Interviewer: The target is a DUF1871 family protein from Clostridiaceae.

Target sequence: MREILDFNTVKKHIDEWDPIDLLAFCPNDEYDGESRMIVDSFHKENDLGKLIYNIFRESFGESTFRKSLEECNQVAQKIMKSIKDLKYKIR

Starting nanobody: DVQLVESGGGLVQPGGSLRLSCAASESISSIYILAWYRQGPGEQRELVAVIFKYGTAYYADSVKGRFTISRDNAKNMVYLLMSNLRPEDTAVYYCNRLNGEPWGQGTQVTVSS

Designer: Every structure and outcome here is computed, with nothing measured at the bench.

Interviewer: Numbering each chain sequentially, is Y32P in the nanobody's CDR1, with F52K and A57S in CDR2, favourable for binding?

Designer: No, it is predicted to be unfavourable. Neither the start nor this variant has a reliable pose, so no contacts explain the loss, and no single mutation can be blamed.

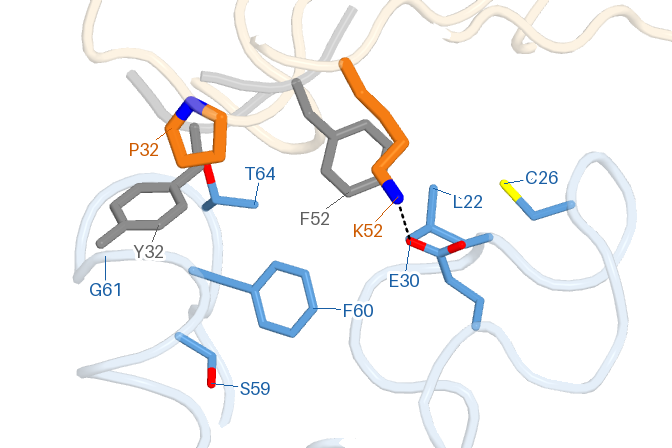
Y32P and F52K near target L22, C26, E30 and F60, with old side chains gray, new ones orange and target residues blue. Dashes in these pictures mark polar contacts in a single prediction; the text follows the consensus of the predictions, so the two can differ.

Interviewer: How would you tag Y58I in CDR2: better, worse or tie?

Designer: Worse, by prediction. An aromatic ring gives way to a branched aliphatic chain, but the placement is too uncertain to say what it touches.

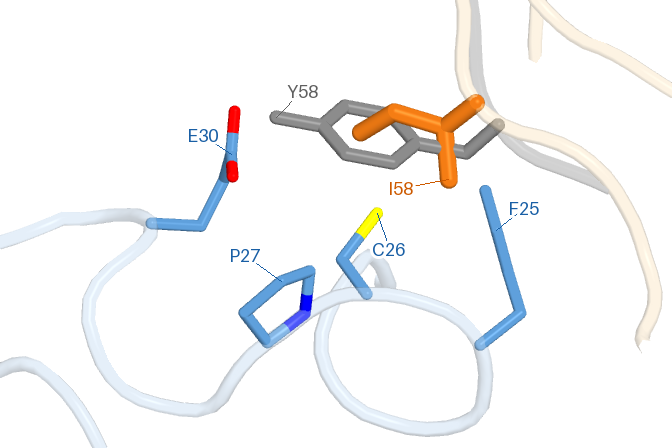
Y58I with target F25, C26, P27 and E30.

Interviewer: What happens if we go with I33Y in CDR1?

Designer: Predicted binding gets weaker. Tyrosine is bulkier and more polar than isoleucine, though without a settled pose I can't say which matters.

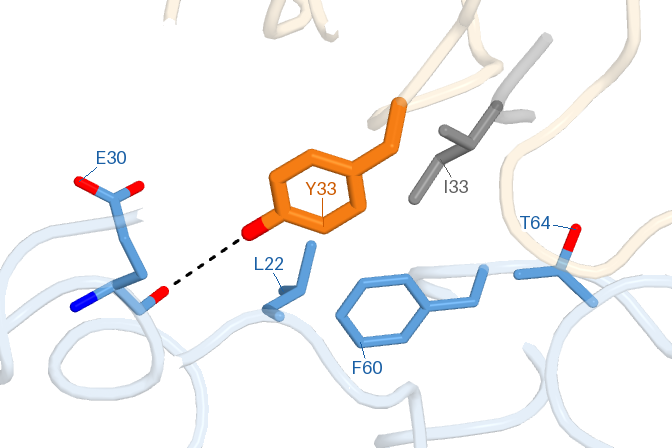
I33Y with target L22, E30, F60 and T64.

Interviewer: Is A57R in CDR2 a favourable change?

Designer: No, the model finds it unfavourable. It adds a long, positive side chain, and there is still no dependable interface to interpret.

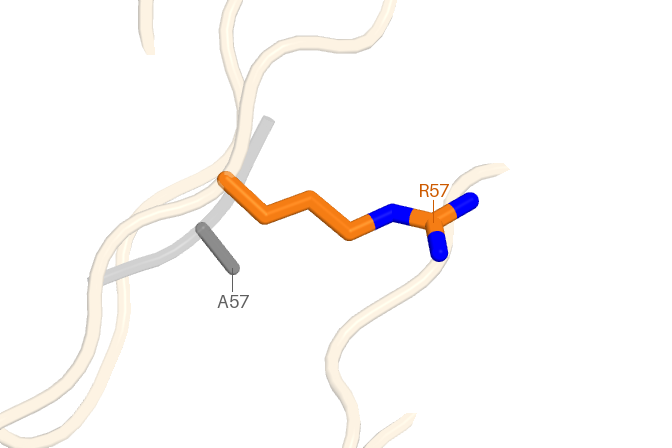
A57R, with no target residue close enough to be drawn.

Interviewer: Better, worse or tie for Y58K?

Designer: Worse in the prediction. Flexible, charged lysine replaces the ring, and the pose remains unresolved. The starting design stays the baseline.

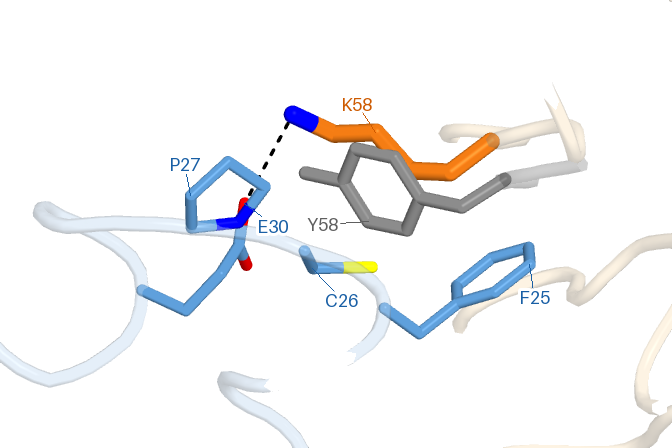
Y58K with target F25, C26, P27 and E30.

Interviewer: What if we combine Y32P with R97Q and L98Y in CDR3?

Designer: Predicted binding improves, and a credible pose appears. The nanobody's Y98 hydrogen-bonds to the backbone of target I20 and D21, packs against I20 and L22, and uses its own backbone to bond with target T64. Tyrosine seems suited to this loop, offering a ring for the nonpolar side chains and a hydroxyl for the backbone. The new P32 rests on target F60, while Q97 only grazes target S63. I can't divide the credit among the mutations, and all three enter the baseline.

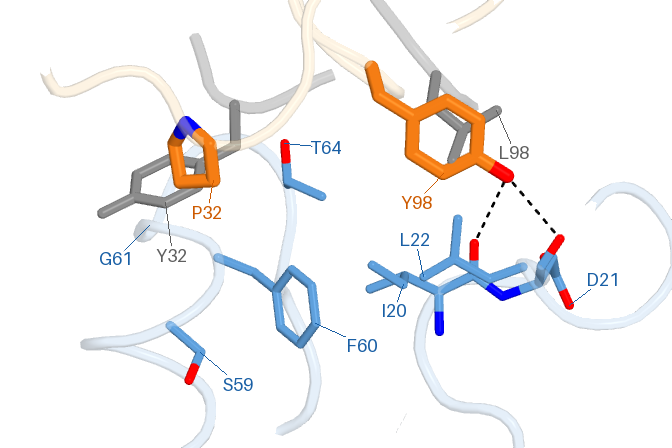
L98Y and Y32P with target residues including I20, D21, L22, F60 and T64.

Interviewer: Is V50L in CDR2 favourable?

Designer: Yes, it is predicted to be. Valine touches target F25, and leucine keeps that contact while also reaching C26. The extra carbon probably fills out the fit against this hydrophobic patch. L50 is carried forward.

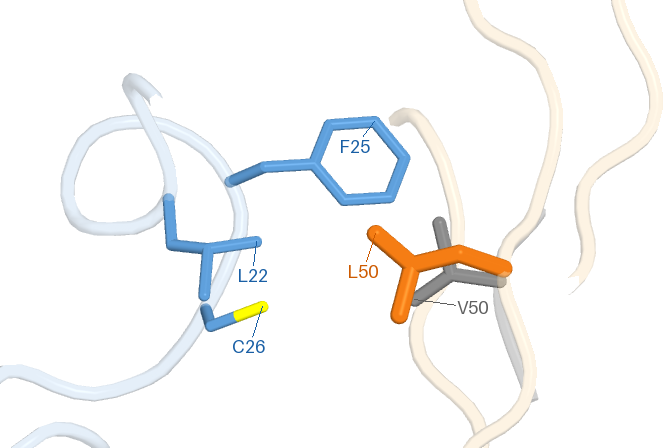
V50L with target L22, F25 and C26.

Interviewer: Which tag does Y58R get?

Designer: Worse, by a large predicted margin. The tyrosine lies against target F25, C26 and P27 and hydrogen-bonds to E30. Arginine touches the same stretch and makes a salt bridge with E30, so the contacts alone don't explain the drop. My inference is that the aromatic face matters more than charge pairing, which also fits the isoleucine and lysine results.

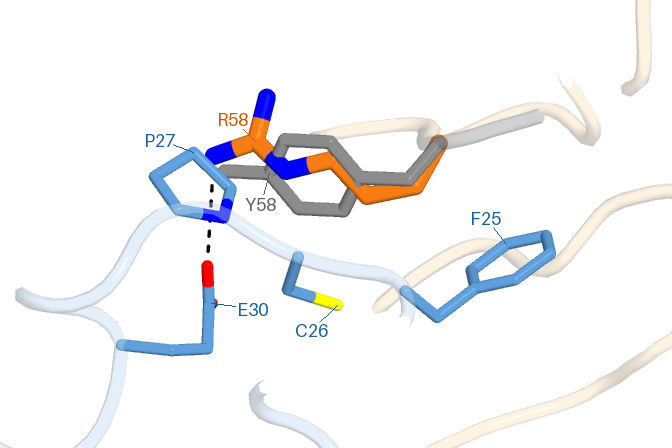
Y58R with target F25, C26, P27 and E30.

Interviewer: What happens to binding with I33V?

Designer: It is predicted to get much weaker. The nanobody's I33 packs against target L22 and F60, and with valine there is no longer a trustworthy pose. Just one carbon is missing, which suggests that bridging those hydrophobic residues takes isoleucine's full reach.

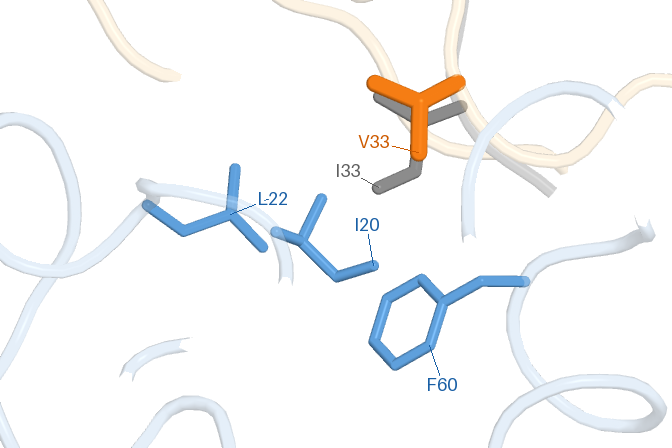
I33V with target I20, L22 and F60.

Interviewer: Is Y59A in CDR2 favourable?

Designer: It is predicted to be neutral, neither helpful nor harmful. Tyrosine and alanine both just brush target F25, so this ring seems to contribute little, unlike its neighbour at 58. The baseline keeps Y59.

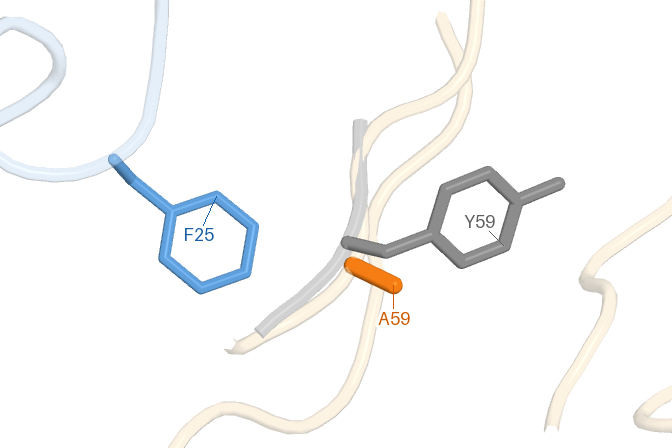
Y59A with target F25.

Interviewer: Better, worse or tie for G100A in CDR3?

Designer: Better, according to the model. Glycine only skims target S63 and R66, whereas alanine settles against S63. Next door, the nanobody's N99 gains a hydrogen bond to the backbone of target T64. The methyl group may both add packing and steady a flexible loop. A100 joins the baseline.

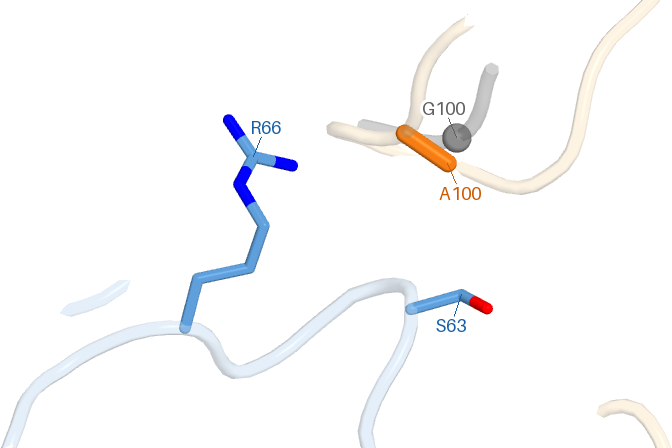
G100A with target S63 and R66.

Interviewer: What does P32L do to binding?

Designer: It weakens it sharply in the prediction. Leucine contacts target F60 just as proline does, but over in CDR3, N99 loses its hydrogen bond to the target's T64 backbone and A100 loses its packing on S63. Perhaps the compact, rigid proline lets the nanobody sit so that both loops engage.

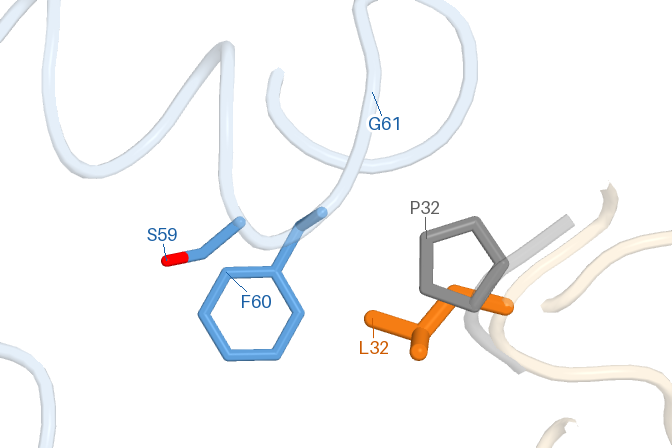
P32L with target S59, F60 and G61.

Interviewer: Are I33V, Y59G and A100S favourable together?

Designer: No, they are predicted to be strongly unfavourable. V33 keeps target F60 but lets go of L22. G59 has only a glancing contact with target F25, as tyrosine does, and S100 keeps the packing on target S63 while adding a hydrogen bond to its backbone. I33V is the likely culprit, given its earlier result alone, but the other two aren't tested separately.

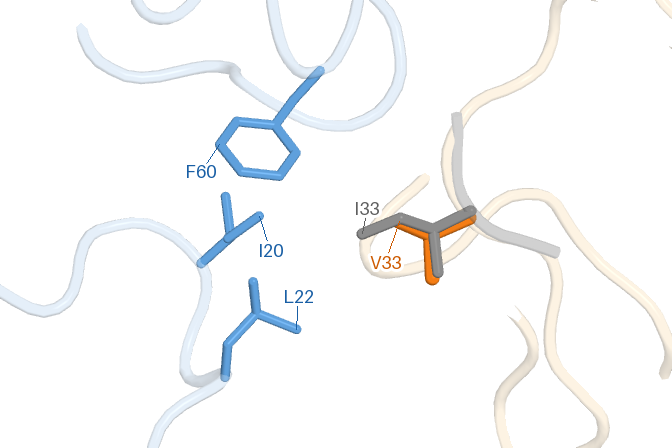
I33V with target I20, L22 and F60.

Interviewer: How would you tag F52Y in CDR2?

Designer: Worse, as modelled. Phenylalanine packs against target C26 and E30. Tyrosine stays against E30 and hydrogen-bonds to it, but loses C26. Accommodating the hydroxyl may shift the ring, and a bond to a glutamate that water could also satisfy may not repay the lost packing.

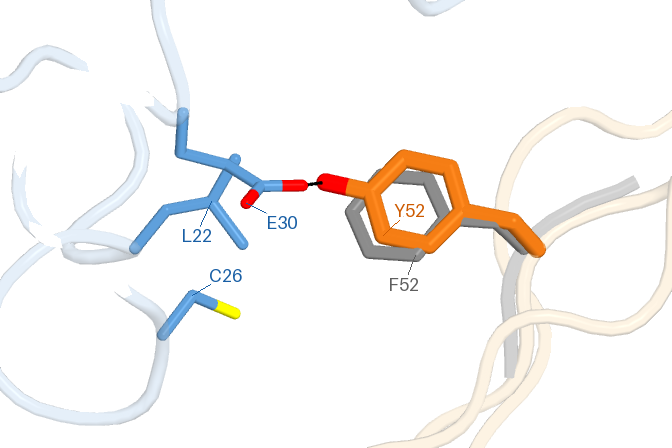
F52Y with target L22, C26 and E30.

Interviewer: And if we go with L50F?

Designer: Predicted binding gets much weaker. Phenylalanine retains target F25 and C26 and adds L22, while the nanobody's Y98 picks up packing on target T64. However, framework residue A60 comes away from target F25, and N99 loses its backbone hydrogen bond to target R66. The ring is probably large enough to displace the rest of the interface, with leucine a better fit than either it or valine.

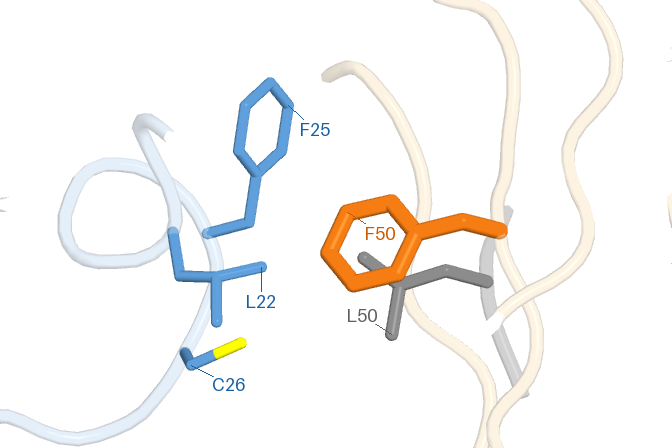
L50F with target L22, F25 and C26.

Interviewer: Is Y58V a favourable change?

Designer: No, the prediction is strongly unfavourable. Tyrosine covers target F25, C26 and P27, and with valine the model can't place the nanobody reliably. A short, branched side chain presumably can't span that stretch as a broad ring does.

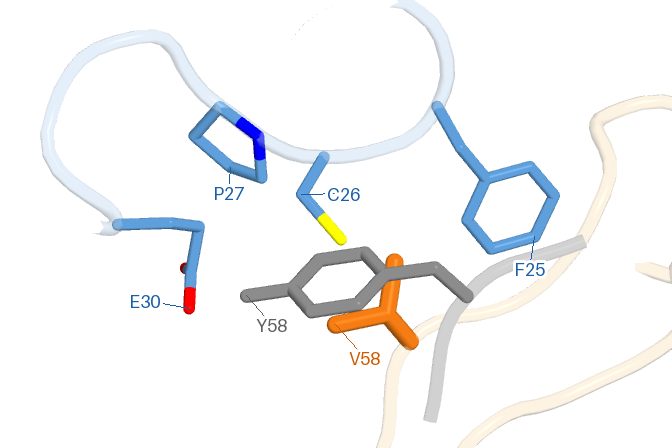
Y58V with target F25, C26, P27 and E30.

Interviewer: Better, worse or tie for I33N?

Designer: Far worse, by prediction. Polar asparagine replaces the isoleucine that sits against target L22 and F60, and the pose becomes uncertain. An amide is probably a poor partner for those oily side chains. With the tyrosine and valine results, this suggests that both size and hydrophobicity matter here.

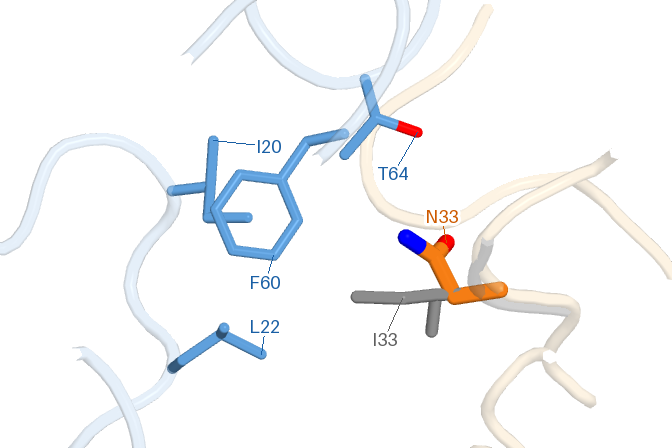
I33N, laid onto the baseline's pose, with target I20, L22, F60 and T64.

Interviewer: Which design comes out best overall?

Designer: The one carrying Y32P, V50L, R97Q, L98Y and G100A. It is predicted to bind far better than the start, though its modelled interface is only moderately certain.

Its sequence is: DVQLVESGGGLVQPGGSLRLSCAASESISSIPILAWYRQGPGEQRELVALIFKYGTAYYADSVKGRFTISRDNAKNMVYLLMSNLRPEDTAVYYCNQYNAEPWGQGTQVTVSS

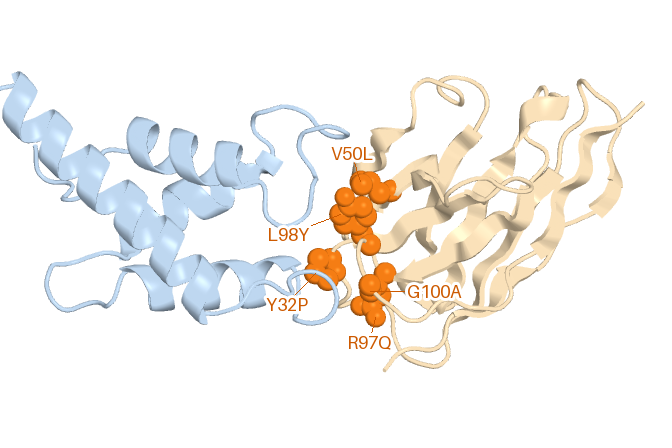
The whole final complex, with the target pale blue, the nanobody pale orange and side chains that differ from the start as orange spheres.

Interviewer: So what does this target want from a binder?

Designer: The predictions favour closely fitted hydrophobic packing, supported by hydrogen bonds involving the backbone. On the target's F25, C26 and P27 loop, they favour tyrosine at nanobody position 58, a medium-sized leucine at 50 and phenylalanine at 52, which also touches target E30. Framework residues L47 and A60 add packing around target F25. In CDR1, they favour isoleucine at 33 to bridge target L22 and F60, and proline at 32 against F60.

In CDR3, the modelled interface relies on Y98 packing against target I20 and L22 and bonding to the I20 and D21 backbone, though that tyrosine is never tested alone. N99 hydrogen-bonds with target T64 and R66, and a small alanine at 100 suits target S63. Nanobody position 59 tolerates alanine without gaining from it.

The predictions argue against giving up the ring at 58, making 33 shorter, bulkier or polar, and putting leucine at 32 or phenylalanine at 50. They also discourage chasing target E30 with an arginine at 58 or a hydroxyl at 52, since both variants make the polar contact and still fare worse.